# Designing a nanobody against a Chloroflexota anti-sigma factor antagonist

The target, an anti-sigma factor antagonist from Chloroflexota: MAAANIVVNVRQISTKVGIIDIQGEVSASAEKALMDAYAQIGIASTRVIILNFTQMGYMNSSGIGLLVTLLIRVNRQKQHLQAYGLSEHYQQIFKLTRLSDVIHLYATEQDALQVAHTL

The starting nanobody, numbered sequentially like the target: QVQLVETGGGLVQPGGSLKLSCAASGSISGMLVMGWYRQAPGKQRELVATMNSSGFIDSEDSVKGRFTISRDNAKNTVYLQMNSLKPEDTAVYYCNAVLLPGRLTWYWGQGTQVTVSS

This is the structural model for those sequences.
């Protein structure tokens, strides 16, 4: 397995809400880091997972496939997947591909957390 | 534009084995995830196993160790090897593919019946 060019951190905001901070490249090589981060969030009580893309520099089609893989896992656990911090370029890709219909986009962490409280 | 054709279903005794196949055809470039779901009568469709384009496998806990998903890229075919079958595995099994040329789209096959009974 090639070395991943990604740094991932987990922040447990509450028993129900966790944030995954993503820095670097989201591609096939990021799979272990991202899935390990998901496993670290308290899955039994977690209702909302928020992806922070603020420091993501690059995402390719295999990275989108990884996000869909994560989405399938999240949906199976009856959780919600949110994101913030995408550049305008990636926001447009998410909207045109309708990925934003299943991974809801917010402008800021505060906006995402506000919605997370209602879920 | 994408067709998924499942084969390999049938009637089998408990403890038996089946191998399901799902051949994908049509506009299949940009495939992100392929996998198997199942739906028993009166229940919601549930995940069985998926494999993404990188080969990462995710599967339901109740089938781990018994069912193995695999793929033949040359044939655009995904397989589900089902061993140690139990009556609770009885369901219609559906192939699924998720593609992203243009918009994110979930394609489904017609389903193949698997019946496990003595």
């Amino acid at each position: 397995m090639a070395a991943a060019n990604i740094v991932v951190n987990v922040r447990q905001i509450s028993t129900k809400v966790g944030i995954i901070d993503i820095q670097g490249e989201v591609s096939a090589s990021a799979e272990k880091a991202l899935m390990d981060a998901y496993a670290q969030i308290g899955i039994a009580s977690t209702r909302v997972i928020i992806l922070n893309f603020t420091q993501m520099g690059y995402m390719n089609s295999s990275g989108i496939g990884l996000l869909v893989t994560l989405l399938i896992r999240v949906n199976r656990q009856k959780q919600h997947l949110q994101a913030y911090g995408l550049s305008e370029h990636y926001q447009q890709i998410f909207k045109l591909t309708r990925l934003s219909d299943v991974i809801h986009l917010y402008a800021t962490e505060q906006d995402a957390l506000q919605v997370a409280h209602t879920l | 534009q994408v067709q998924l054709v499942e084969t390999g279903g049938g009637l089998v005794q408990p403890g038996g084995s089946l191998k399901l196949s799902c051949a994908a055809s049509g506009s299949i470039s940009g495939m992100l995830v392929m996998g198997w779901y199942r739906q028993a009568p009166g229940k919601q469709r549930e995940l069985v196993a998926t494999m993404n384009s990188s080969g990462f496998i995710d599967s339901e806990d109740s089938v781990k160790g018994r069912f193995t998903i695999s793929r033949d890229n040359a044939k655009n075919t995904v397989y589900l090897q089902m061993n140690s079958l139990k009556p609770e595995d009885t369901a219609v099994y559906y192939c699924n593919a998720v593609l992203l040329p243009g918009r994110l789209t979930w394609y489904w096959g017609q389903g193949t019946q698997v019946t496990v009974s003595s």

All structures and effects on binding described here come from computation rather than experiment.

## F56W + L104R

Q: How do F56W in CDR2 and L104R in CDR3 affect the starting design?

A: They are expected to hurt badly, and no reliable complex emerges. The binder's Phe56 lies against target Glu31, Met35 and Thr69, while its Leu104 makes a backbone hydrogen bond with target Thr97. Either the larger ring or the added charge could be responsible.

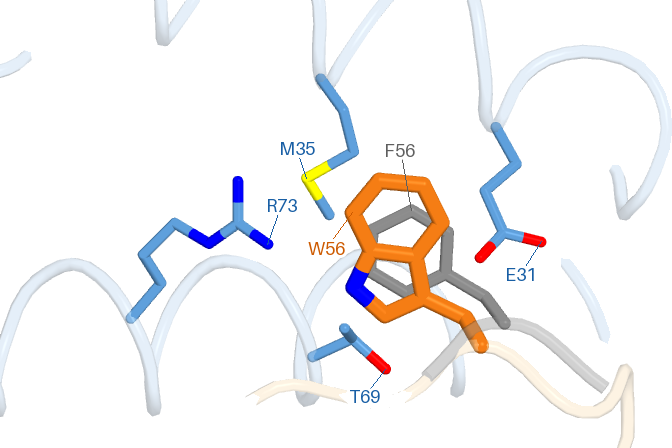
F56W beside target Glu31, Met35, Thr69 and Arg73, with the old side chain gray, the new orange and target residues blue. The close-ups each come from a single predicted structure, whose polar contacts are dashed; the discussion ignores those that don't recur across predictions.

## L32I + S54M + L104V

Q: What follows from L32I in CDR1, with S54M and L104V?

A: The trio is expected to hurt greatly, leaving the placement uncertain. Binder Leu32 rests on target Gly65, and Ser54 grazes target Ala28 and Glu31. Methionine may crowd that edge, or branching nearer the backbone may fit poorly at 32 or 104.

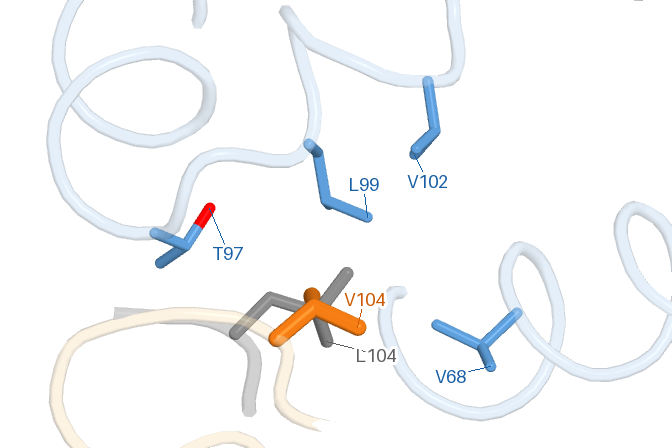
L104V near target Val68, Thr97, Leu99 and Val102.

## F56K + W106V

Q: What if F56K and W106V replace two aromatic residues?

A: This is expected to hurt severely. No dependable arrangement is found, perhaps because the binder loses both the ring against target Met35 and the one against target Ile72.

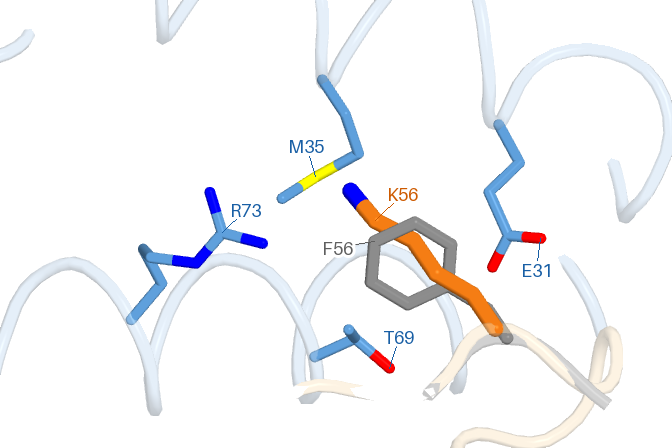
F56K, overlaid on the earlier pose, near target Glu31, Met35, Thr69 and Arg73.

## V33I

Q: What does one extra carbon in CDR1 do?

A: V33I is expected to hurt. Isoleucine keeps valine's contacts with target Val68 and Ile72 and also reaches Thr69. Added contact need not mean better fit, and space against this helix may be tight.

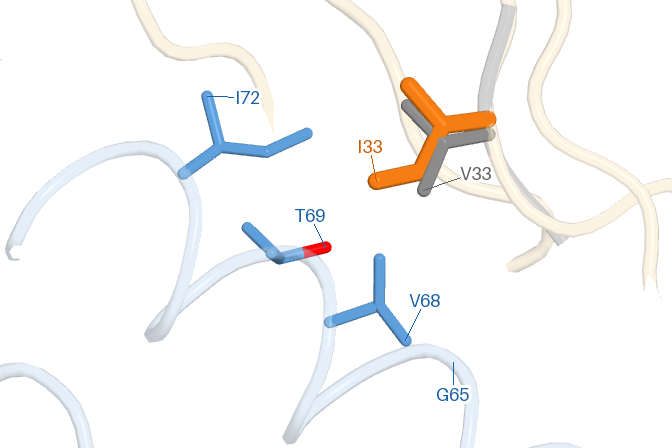
V33I beside target Gly65, Val68, Thr69 and Ile72.

## L32D + N52S + L100P

Q: How does a design with L32D, N52S and L100P fare?

A: These replacements are expected to hurt heavily, with no trustworthy complex. Aspartate brings charge toward target Gly65, serine may fall short of Asn52's hydrogen bonds to target Glu31 and Thr69, and proline removes the leucine covering target Ile64 and Thr97. Any could contribute.

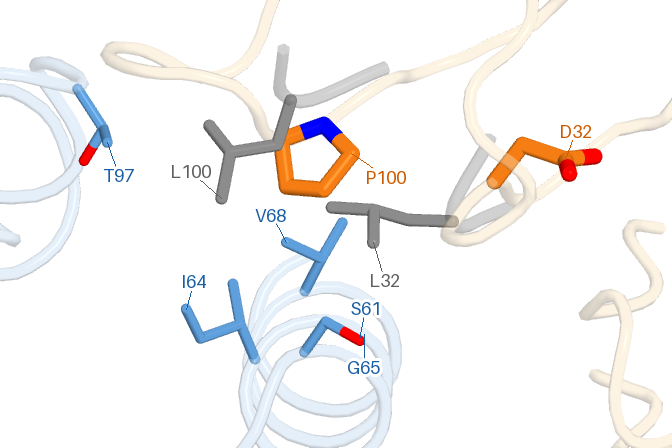
L100P and L32D, overlaid on the earlier pose, near target Ser61, Ile64, Gly65, Val68 and Thr97.

## V98I

Q: And a valine-to-isoleucine replacement in CDR3?

A: V98I is expected to make little difference. A glancing contact with target Val68 becomes firmer packing, but without a clear gain, so the starting design remains the current lead.

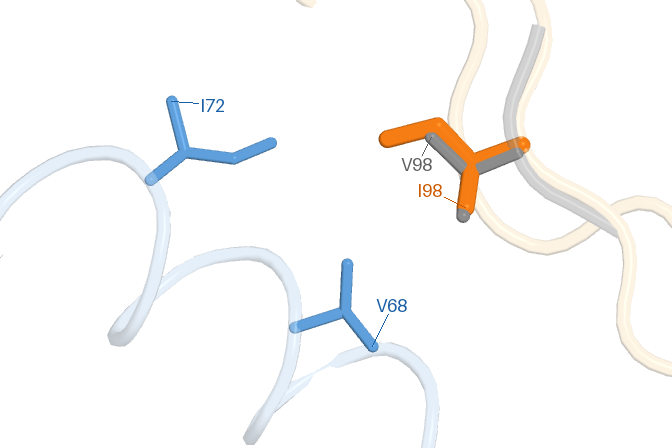
V98I beside target Val68 and Ile72.

## G102N

Q: What happens when G102N adds a polar side chain to CDR3?

A: It is expected to help, and this design becomes the current lead. The contacts do not explain why: both residues only brush target Leu96 and Thr97, and binder Val33 loses its packing on target Val68.

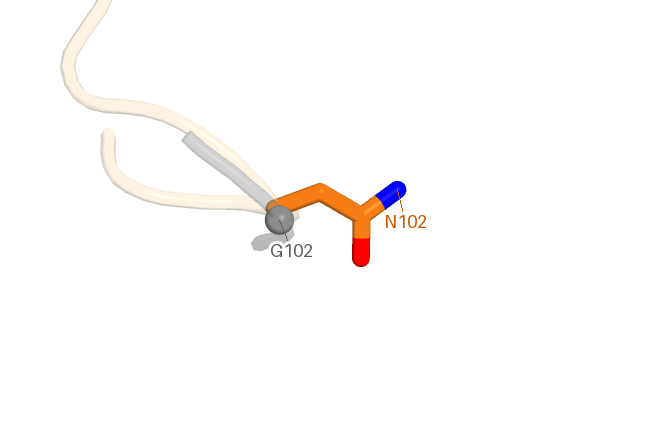
G102N, with no target residue close enough to draw.

## S54T + L104D

Q: How does the current lead respond to S54T and L104D?

A: The pair is expected to hurt sharply, and the docking becomes unreliable. Threonine adds a methyl near target Ala28 and Glu31. Aspartate puts a charge where the binder's backbone meets target Thr97, possibly a costly place to shed water.

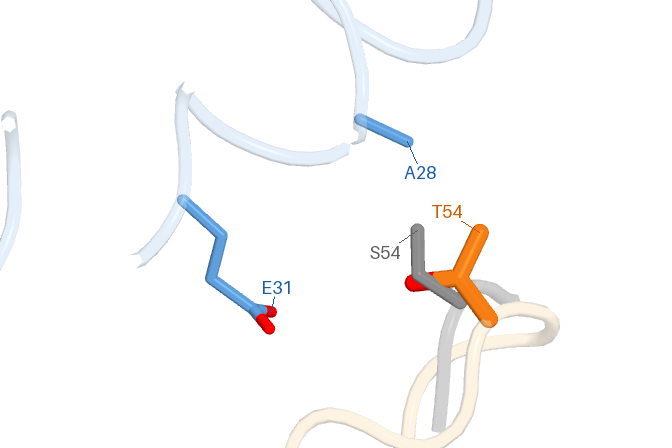
S54T, overlaid on the earlier pose, near target Ala28 and Glu31.

## L32K + D58Q

Q: What comes of adding a charge with L32K and removing one with D58Q?

A: Together they are expected to hurt greatly, yielding no credible complex. In the current lead, Leu32 sits on target Gly65 and Val68, an unpromising surface for lysine. Asp58 forms salt bridges with target Arg73 and Arg76, which neutral glutamine cannot reproduce.

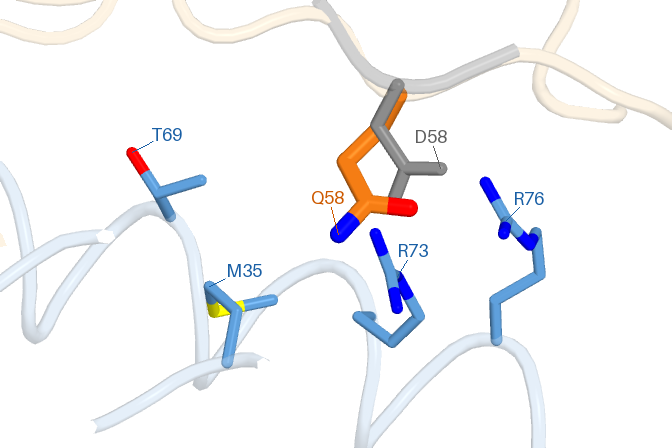
D58Q, overlaid on the earlier pose, near target Met35, Thr69, Arg73 and Arg76.

## D58Q + L100T

Q: What if D58Q is paired with L100T instead?

A: This too is expected to hurt badly, with the placement unresolved. Losing the salt bridges is a shared suspect, but threonine also offers target Ile64 less nonpolar surface than Leu100 does.

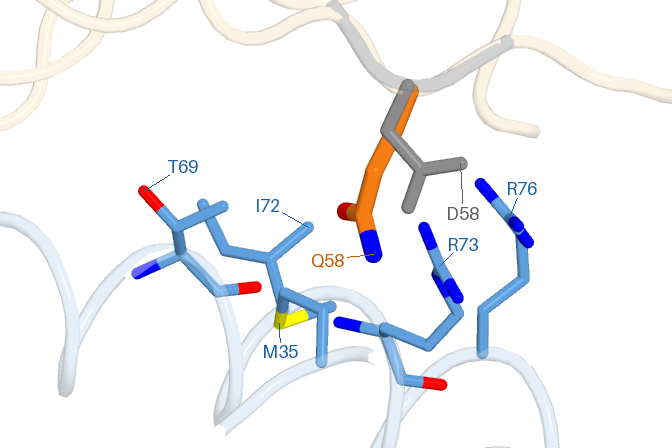
D58Q, overlaid on the earlier pose, near target Met35, Thr69, Ile72, Arg73 and Arg76.

## F56Y + P101I

Q: What do F56Y and P101I do together?

A: They are expected to help, giving a new current lead. Tyr56 preserves the packing on target Glu31, Met35 and Thr69 and adds a hydrogen bond to target Arg73, plausibly through its hydroxyl. Neither residue at binder position 101 contacts the target consistently, though removing proline could alter the loop, so the credit is unassigned.

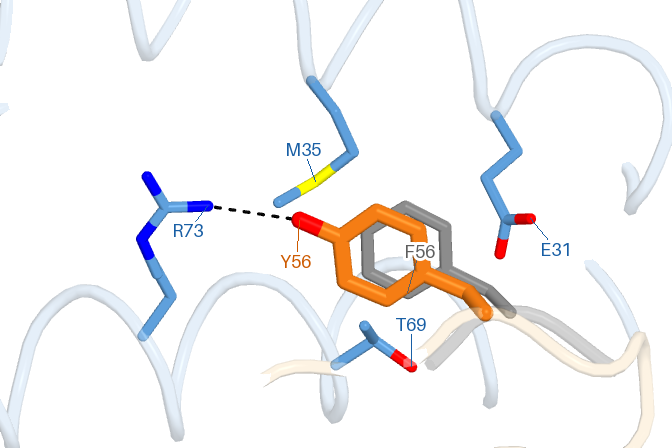
F56Y beside target Glu31, Met35, Thr69 and Arg73.

## V98I + N102G + T105V

Q: How does CDR3 take V98I, N102G and T105V at once?

A: The combination is expected to help, and all three enter the current lead. Ile98 settles against target Val68 and Ile72, which valine only skims, and framework Asp61 gains a salt bridge with target Arg76. Restored Gly102 remains peripheral, and position 105 has no lasting target contact. Since V98I alone changes little earlier, and this design undoes a helpful replacement, context probably matters.

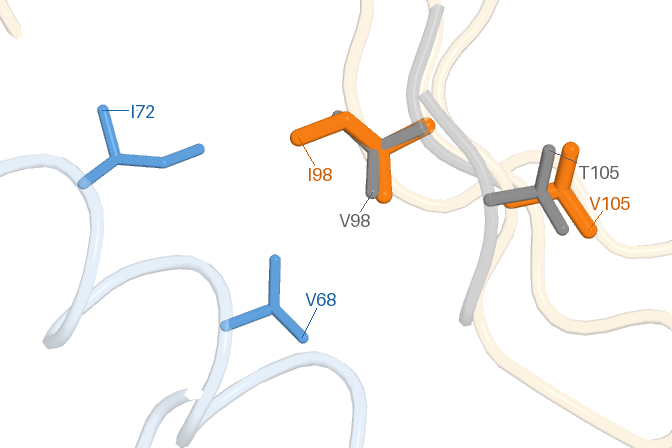
V98I and T105V, with target Val68 and Ile72.

## V33Y

Q: What is the effect of an aromatic ring at binder position 33?

A: V33Y is expected to hurt greatly. Tyrosine keeps target Ile72 and adds Thr69, while binder Asp58 stops packing on target Arg73 and binder Glu60 gains a salt bridge with target Arg76. As with isoleucine, extra bulk may disturb the fit.

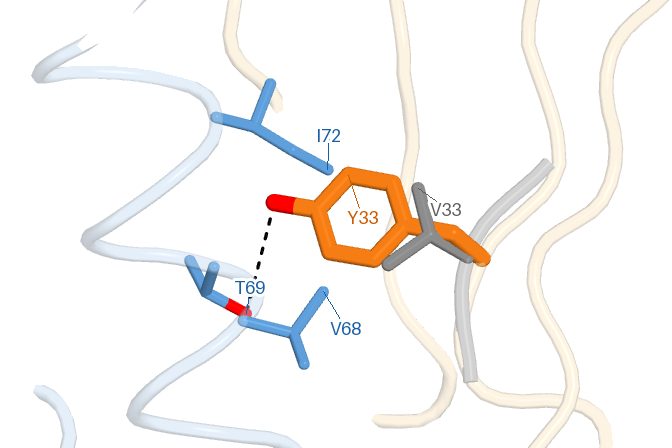
V33Y beside target Val68, Thr69 and Ile72.

## G102R

Q: What does arginine do at binder position 102?

A: G102R is expected to hurt. It still only grazes target Leu96 and Thr97, but binder Asp58 loses its packing on target Arg73 and Arg76, and binder Ser59 its backbone hydrogen bond to Arg76. The effect may be an indirect shift in seating.

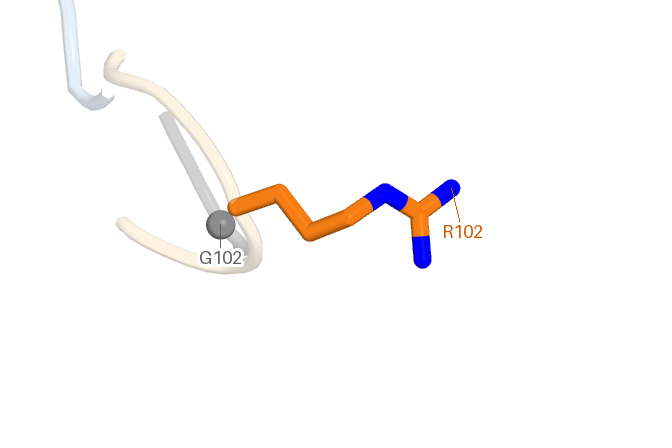
G102R, with no target residue within drawing range.

## Y56F + D58G + I98T

Q: Where do Y56F, D58G and I98T leave the design?

A: They are expected to hurt severely, and no convincing complex forms. The binder gives up a hydrogen bond to target Arg73, salt bridges to Arg73 and Arg76, and nonpolar bulk against Val68 and Ile72. These losses cannot be weighed separately.

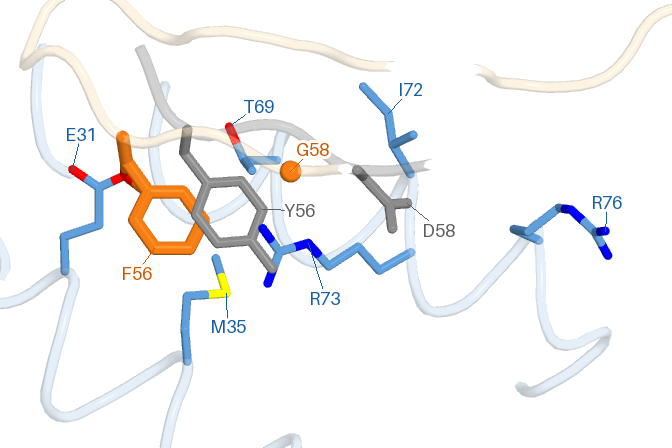
Y56F and D58G near target Glu31, Met35, Thr69, Ile72, Arg73 and Arg76.

## L104Y

Q: How does tyrosine compare with leucine at binder position 104?

A: L104Y is expected to hurt heavily. Tyrosine retains Leu104's backbone bond to target Thr97 and its packing on target Val68 and Leu99, and also reaches target Val102. However, binder Leu32 loses target Val68, and Asp58 no longer packs on the two arginines. The ring may pry the partners out of alignment.

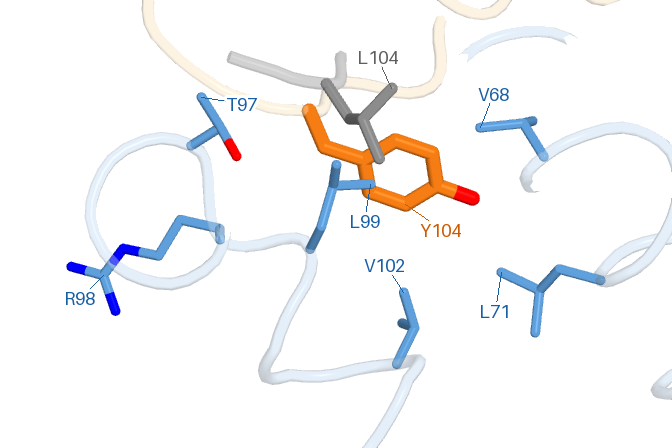
L104Y among target Val68, Leu71, Thr97, Arg98, Leu99 and Val102.

## V33E + D58Y + L100F

Q: What results from V33E, D58Y and L100F?

A: This set is expected to hurt greatly, with no reliable placement. Glutamate faces hydrophobic target Ile72, tyrosine removes the charge paired with target Arg73 and Arg76, and phenylalanine may crowd target Ile64 and Thr97.

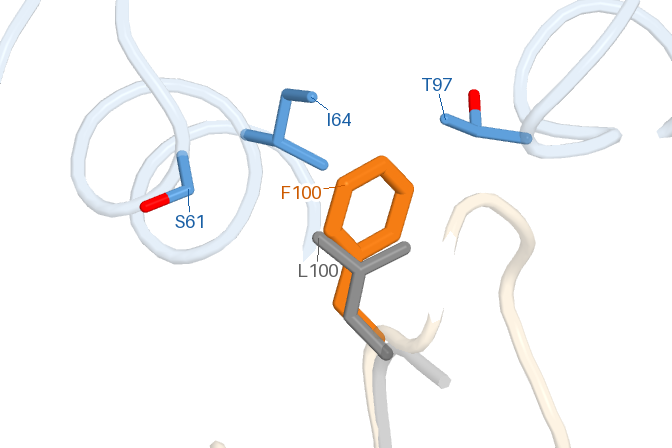
L100F, overlaid on the earlier pose, near target Ser61, Ile64 and Thr97.

## L32F + N52D + G102M

Q: How do L32F, N52D and G102M affect the current lead?

A: They are expected to hurt badly, leaving the complex uncertain. Phenylalanine may be too large against target Gly65 and Val68, and aspartate may repel target Glu31, a hydrogen-bond partner of Asn52. Methionine's contribution near target Leu96 and Thr97 is unclear.

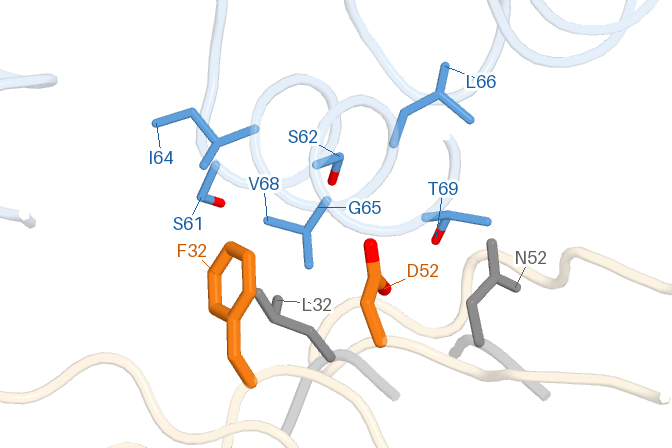
L32F and N52D near target Ser61, Ser62, Ile64, Gly65, Leu66, Val68 and Thr69.

## What the predictions favor

The best design carries F56Y + V98I + P101I + T105V and is predicted to bind far better than the start, with a confidently modelled interface.

Its sequence: QVQLVETGGGLVQPGGSLKLSCAASGSISGMLVMGWYRQAPGKQRELVATMNSSGYIDSEDSVKGRFTISRDNAKNTVYLQMNSLKPEDTAVYYCNAILLIGRLVWYWGQGTQVTVSS

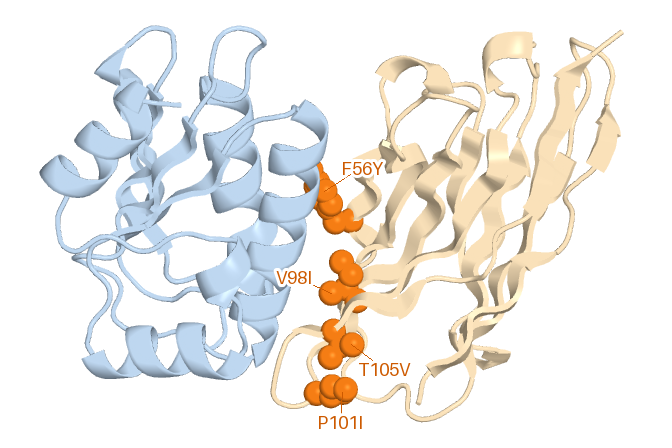
The final complex, with the target pale blue, the binder pale orange and side chains differing from the start as orange spheres.

Along the target's helical surface from Ile64 to Ile72, and around Thr97 and Leu99, the predictions favor moderately sized aliphatic side chains: binder Leu32, Val33, Ile98, Leu100 and Leu104. Leu104 also supplies the backbone hydrogen bond to Thr97.

The target's Glu31, Thr69, Arg73 and Arg76 call for polar partners. Binder Asn52 hydrogen-bonds to Glu31 and Thr69, and Ser54 to Glu31. Tyr56 covers target Met35 while bonding to Arg73. Asp58 pairs with both arginines, supported at Arg76 by Asp61 and the backbone of Ser59.

The clearest things to avoid are extra bulk at binder positions 33 and 104 and arginine at 102, each unfavorable alone. Removing Asp58's charge or putting charges on the aliphatic positions also looks unfavorable, though that evidence comes only from combined replacements.